Side-chain replacements in a minibinder against a DUF4279 protein

The target was a DUF4279 domain-containing protein from Pseudomonadota.

Target sequence: MAVFERSQATIRVFGDSLNPEEVTAILGCEPTTSQRMGEEIIGQKTGTVRVARTGLWRLRATQRDPEDLPGQIDELLGRLTDDMRAWSTVRETCQIDLFVGLFMSSGNNGLSISPEHLLALGERGIELGLDIYDHSED

Starting binder sequence: MSLEEILDYYLPRRPAGEVLEILIEYVEKEGLSEEEVKDIVDQLEDVGDDPDNKDKVKYIIKNLRKYVKKKQ

The predicted pose of the binder on its target:
């Protein structure tokens, strides 16, 4: 059976009042990227200044070619606290998801998520979001 | 809904296909010209500088261009 061509996985924390330093301290890991609501973002192509409409804290797993979402979940959760009270604290003001990009290699690809991973995401209150891309010819 | 909301709020949060549908509806509602859609594509490229949005933006740009061609 063909596996997905590649996978991307990012733990993301969203909140209008999000303080990246506080999330870092609570979750125990520096983010890949972060922003506060109201922060100015300058577009490299257009020079346009946009204003961040929410706070954001992201931890991106190493991209996997071919797909290895289970390994990415282990990578991400292994870098973050196991203390469920910490996750509960963040969720008081923020939403948390695991944003997954799956890139198909053929007309039929599949994967499984183990009960252990489903439990780990669920007990932390992490929503699983899937963005699945068709394997289109160029 | 404003273009700013689509690009800075919905795009990071929603699946690429959903954002594309929202963006097409915006283009139709505002009656935007091909030139104005080109400006949107440039702004999308800025959003795509963020690695977490890169592939999503690429998908949206490709399909927005197809939409404009079909409308002719």

Nothing was measured in the laboratory; all structures and effects on binding are computed predictions.

1. Replacing glutamate 4 to lysine and aspartate 50 to valine in the binder was predicted to disfavor binding relative to the starting design, which remained the baseline. Glu4, in helix 1, had formed a salt bridge with target Arg53, and Asp50, in a loop, another with target Arg58. Both new side chains only grazed those arginines. Losing either charge pair could have mattered, and this variant alone could not separate them.

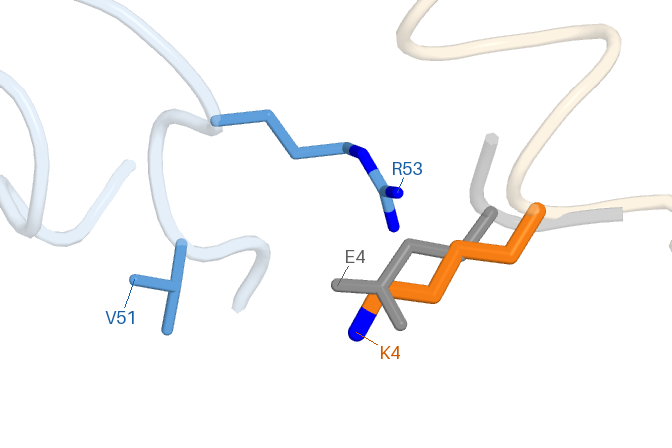
Glutamate 4 to lysine is shown near target Val51 and Arg53, with the old side chain gray, the new one orange and target residues blue. Here and below, any dashes link polar atoms that lie close in one sampled model; some don't hold up in repeat predictions, and the text doesn't count them.

2. The variant carrying aspartate 42 to tryptophan had a predicted affinity similar to the baseline's. In helix 3, Asp42 had rested against target Lys45, whereas the indole lay against target Thr46. Binder Asp46 lost a hydrogen bond to the backbone of target Gln44, while hydrogen bonds appeared elsewhere. The changes may have balanced, and the replacement was not kept.

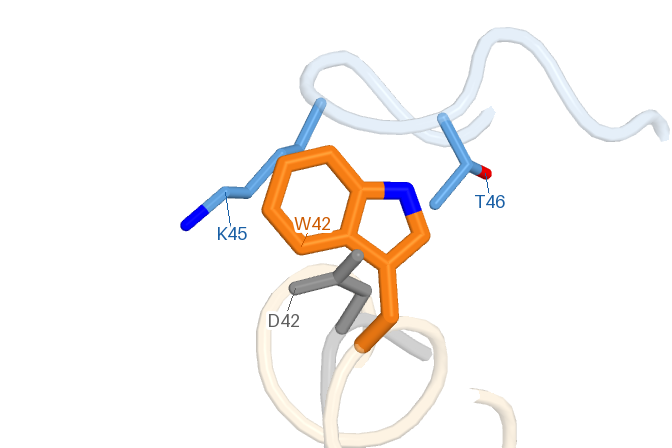
Aspartate 42 to tryptophan is shown with target Lys45 and Thr46.

3. The binder was modified by changing glutamate 4 to threonine, and its predicted affinity held steady. The short, neutral side chain gave up the salt bridge with target Arg53 and scarcely reached it. That suggested the bridge contributed little, as is common for charge pairs exposed to water. The baseline stayed unchanged.

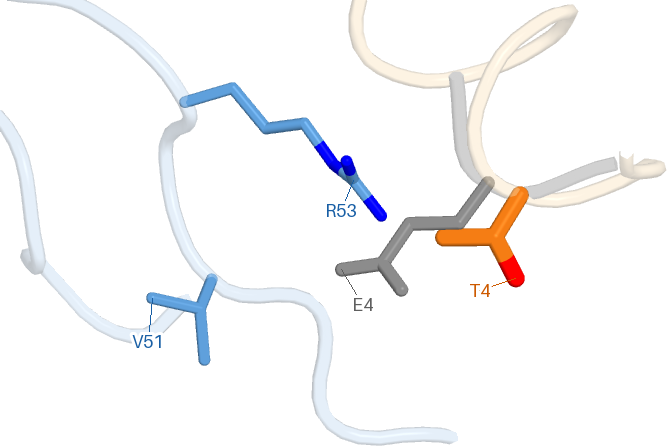
Glutamate 4 to threonine appears beside target Val51 and Arg53.

4. Introduced into helix 3, aspartate 49 to serine conserved the computed affinity. Asp49 had leaned on target Gln44, which the smaller serine only brushed. Elsewhere, binder Tyr9 and Asp52 gained contacts, and a backbone hydrogen bond from binder Lys56 to target Tyr133 disappeared. The acid at position 49 seemed dispensable, but serine was not carried forward.

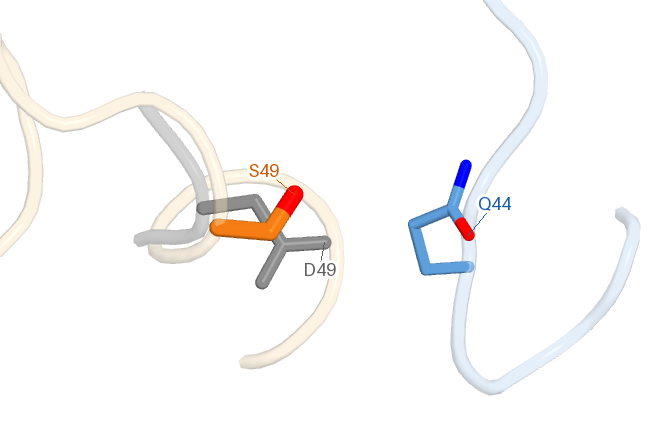
Aspartate 49 to serine is shown with target Gln44.

5. In this binder, lysine 70 to glutamate was a neutral change for predicted binding. Neither side chain, near the end of helix 4, held a lasting contact with the target, which probably explains why reversing the charge mattered so little. The baseline retained lysine.

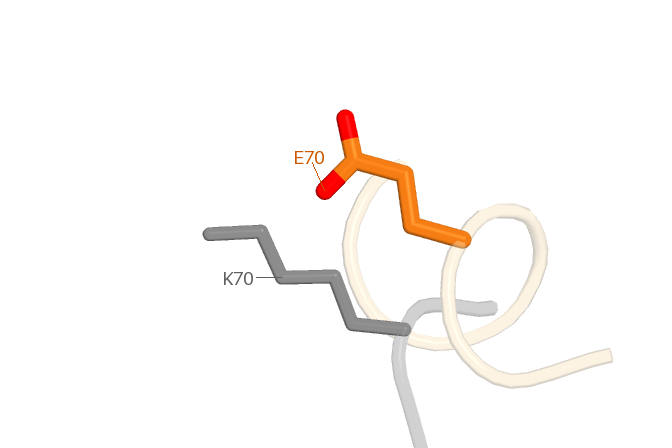
Lysine 70 to glutamate is shown with no target residue near enough to draw.

6. For lysine 62 to phenylalanine, the prediction was no change from the baseline. Lys62, in helix 4, had skimmed target Ser136 and Glu137, and the ring made only a glancing contact with Glu137. An aromatic group generally needs a surface to cover, and this polar edge apparently offered little. The replacement was set aside.

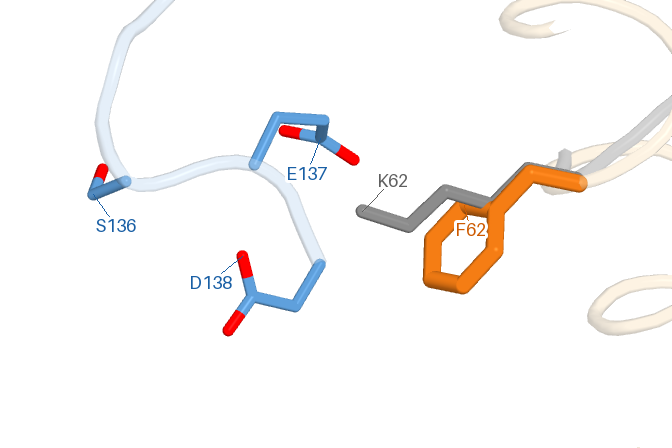
Lysine 62 to phenylalanine appears with target Ser136, Glu137 and Asp138.

7. Lysine 62 to threonine, at the same binder position, had a neutral influence on modelled binding. The shorter side chain lost even the faint contacts with target Ser136 and Glu137. With basic, aromatic and small polar residues performing alike, this position seemed to bear little of the interface. Lysine stayed.

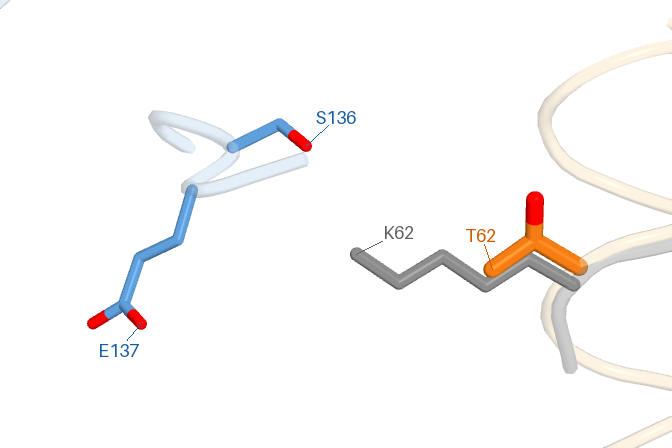
Lysine 62 to threonine is shown near target Ser136 and Glu137.

8. The variant with glutamine 43 to glutamate was similar to the baseline in expected affinity. Gln43, in helix 3, had lightly touched target Thr46; the glutamate formed a salt bridge with target Arg50, while binder Asp49 lost its packing against target Gln44. The new attraction may only have repaid the cost of drawing charged groups out of water. It was not retained.

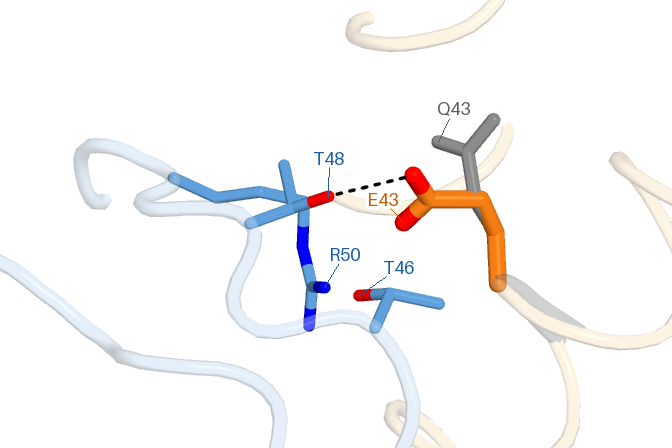
Glutamine 43 to glutamate appears with target Thr46, Thr48 and Arg50.

9. When the binder was modified by changing aspartate 46 to methionine, its predicted affinity fell. From helix 3, Asp46 had nestled against target Gly43, Lys45 and Thr46, hydrogen bonding to the backbone of Gln44, Lys45 and Thr46 and to the Thr46 side chain. Methionine lay against target Thr48 and Arg50 instead, and binder Asp42 and Glu45 lost their hold on target Lys45. A carboxylate can gather several backbone NH groups as a thioether cannot, so Asp46 probably anchored this target loop. The baseline kept it.

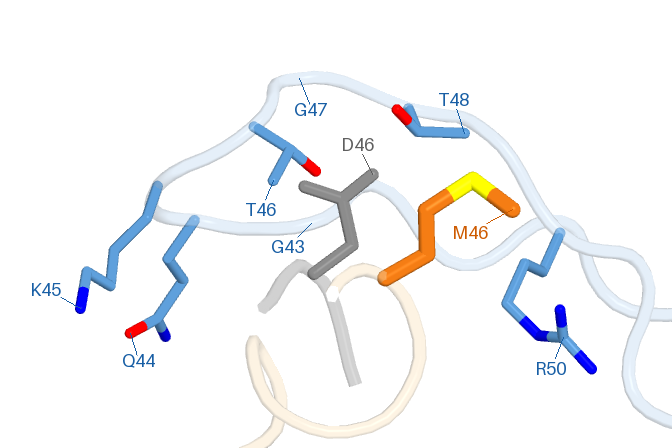
Aspartate 46 to methionine is shown with target Gly43 through Thr48 and Arg50.

10. Introduced into helix 1, glutamate 5 to serine left the predicted affinity about where it was. Both residues made only marginal contact with target Arg53, so an acid that merely sat near an arginine seemed to add little. The baseline did not change.

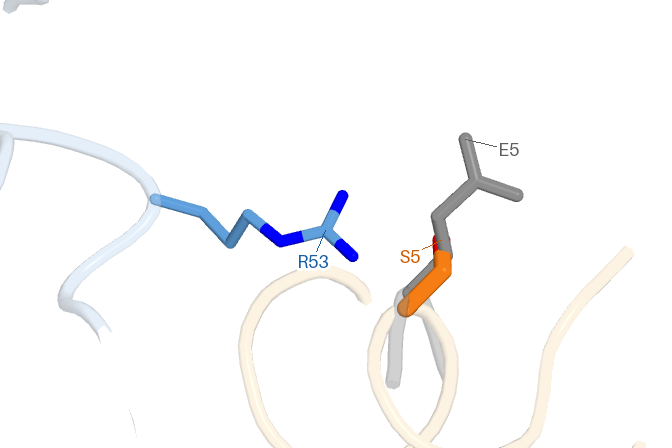
Glutamate 5 to serine appears beside target Arg53.

11. On its own, glutamate 4 to lysine was a neutral change for computed binding and was not kept. The salt bridge with target Arg53 was lost again, while binder Lys62 gained one with target Asp138. This result pointed to valine 50, alone or in combination with Lys4, as the likely cause of the first variant's setback.

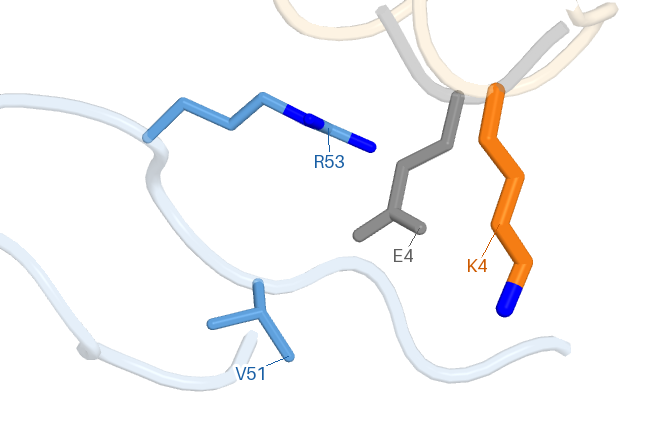
Glutamate 4 to lysine is shown with target Val51 and Arg53.

12. Glutamate 4 to tryptophan together with arginine 13 to alanine gave no predicted change from the baseline. Trp4 traded the bridge to target Arg53 for packing against target Thr48 and Arg50. Further along helix 1, alanine lost the contact that Arg13 had made with target Phe14. A gain may have offset a loss, or both may have been unimportant; neither replacement went forward.

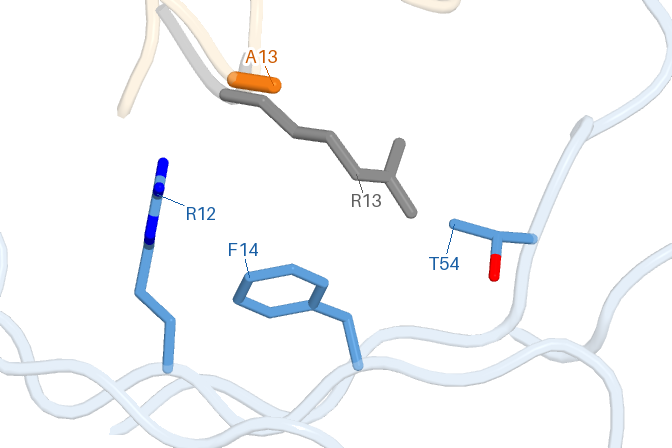
Arginine 13 to alanine appears with target Arg12, Phe14 and Thr54.

13. Glutamate 4 to asparagine and asparagine 53 to tyrosine, made together in the binder, were predicted to favor binding. Asn4 lacked the old salt bridge and only brushed target Arg50, Val51 and Arg53. In helix 4, where Asn53 had made no stable contact, the tyrosine just reached target Arg12, Leu56 and Arg58. Binder Asp49 and Lys56 lost packing against target Gln44 and Phe99, respectively. These contacts did not explain the gain, and neither replacement could be credited alone. Both entered the new baseline.

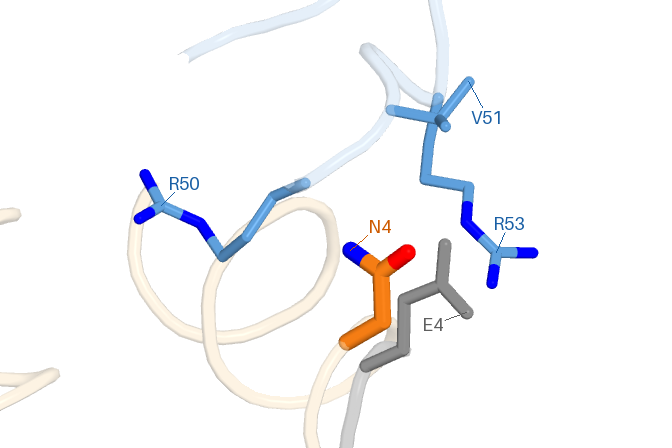
Glutamate 4 to asparagine is shown with target Arg50, Val51 and Arg53.

14. The variant carrying proline 15 to histidine had a higher predicted affinity than that baseline. In the loop between helices 1 and 2, Pro15 had hardly touched target Asp131. Histidine settled against target Gly129 and Asp131 and hydrogen bonded to Asp131 and the backbone of Leu130. Binder Asp52 and Tyr53 also gained packing against target Arg60 and Arg58, respectively, although binder Lys56 came close to the like charge of target Arg12. Unlike proline's ring, an imidazole can donate and accept hydrogen bonds, which plausibly suited this target strand. His15 joined the baseline.

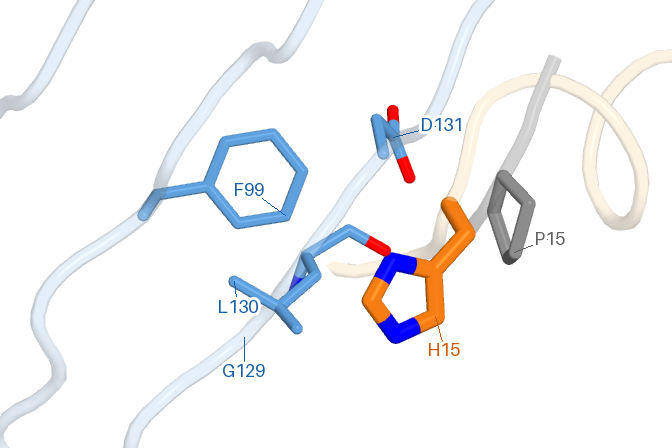
Proline 15 to histidine appears with target Phe99, Gly129, Leu130 and Asp131.

15. The binder was next modified by changing aspartate 50 to glutamine, and its predicted affinity fell sharply. The salt bridge from this loop to target Arg58 vanished, leaving the neutral amide in slight contact with target Ile41. Binder Asp42 and Asp52 lost packing as well, and new polar contacts, including a bridge from binder Arg13 to target Asp16, did not make up the difference. As with valine earlier, the likeliest problem was the missing negative charge beside target Arg58. Asp50 stayed.

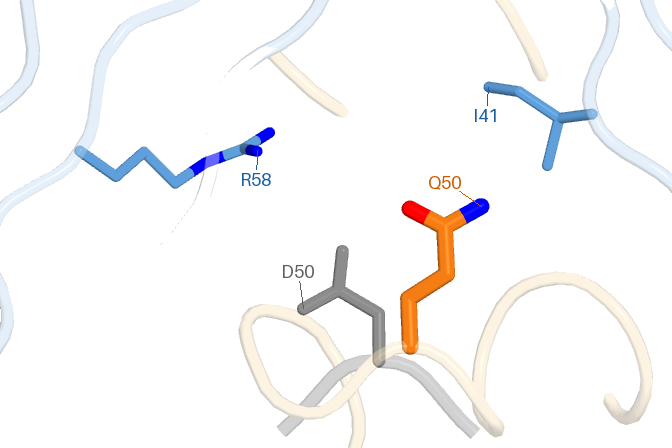
Aspartate 50 to glutamine is shown with target Ile41 and Arg58.

16. Introduced into the baseline, aspartate 49 to leucine conserved the modelled affinity. Asp49 by now only grazed target Gln44, whereas leucine packed against both Gln44 and Lys45. However, binder Asp42 lost its packing against that lysine, and binder His15 its hydrogen bond to target Leu130. Like serine, leucine seemed tolerated without any net benefit, and it was not adopted.

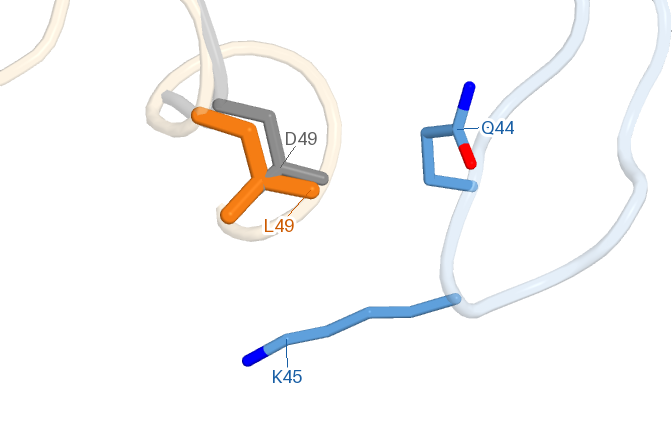
Aspartate 49 to leucine appears beside target Gln44 and Lys45.

17. In this binder, aspartate 8 to glutamate was an improvement for predicted binding. Asp8, in helix 1, had packed against target Arg50 and Arg53 and formed a salt bridge with Arg50. Glutamate preserved all of this and also reached target Val51. Binder Asn4 now lay against Val51 and hydrogen bonded to its backbone, binder Leu7 met target Arg50, and binder Lys56 no longer crowded target Arg12. The extra methylene probably let the helix sit better along the target strand while keeping the charge pair. Glu8 was kept.

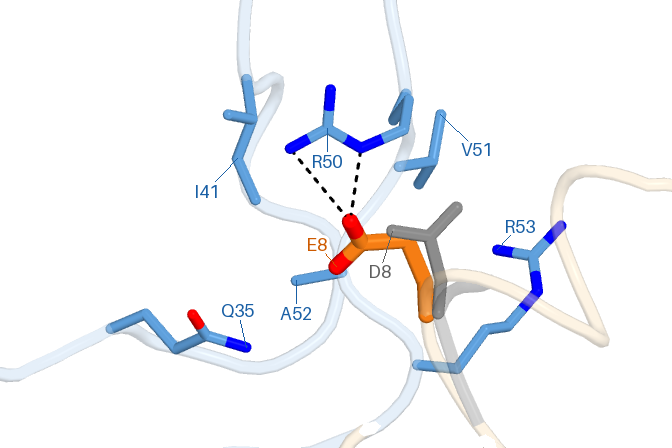
Aspartate 8 to glutamate is shown with target residues including Arg50, Val51 and Arg53.

This last variant was the best overall, with a confidently modelled interface and predicted binding far better than that of the starting design. It carried glutamate 4 to asparagine, aspartate 8 to glutamate, proline 15 to histidine and asparagine 53 to tyrosine.

Final binder sequence: MSLNEILEYYLPRRHAGEVLEILIEYVEKEGLSEEEVKDIVDQLEDVGDDPDYKDKVKYIIKNLRKYVKKKQ

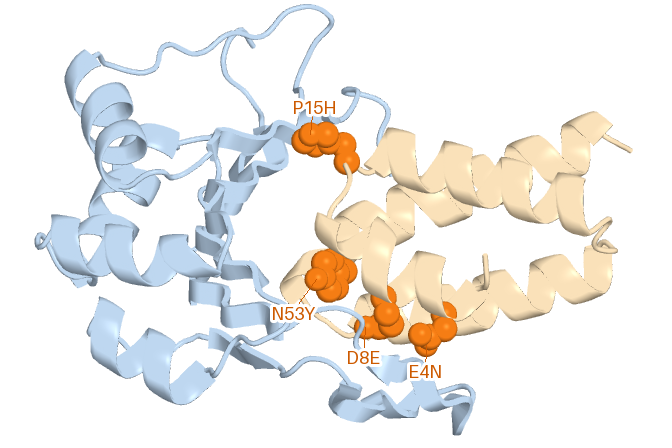
The final complex is shown with the target pale blue, the binder pale orange and side chains that differ from the start as orange spheres.

For this target, the predictions favored precisely placed acids on the binder: Asp50 paired with target Arg58, Asp46 holding the backbone of target Gln44 to Thr46, and the longer Glu8 lying along target Arg50, Val51 and Arg53. They also favored a hydrogen-bonding histidine at binder position 15, facing target Leu130 and Asp131, and binder Asn4 and Tyr53, whose benefit was seen only as a pair.

Other contacts in the final model were never tested by replacement. Binder Asp52 bridged target Arg58 and Arg60, binder Asp55 bridged target Arg6, and binder Ala16 and Tyr59 rested against target Tyr133.

Binder positions 5, 42, 43, 49, 62 and 70 tolerated the replacements tried, but extra bulk or an added salt bridge there brought no predicted gain, and position 4 did not need its acid. Above all, the predictions favored keeping the carboxylates at binder positions 46 and 50, avoiding a hydrophobic side chain at either and even a neutral amide at 50.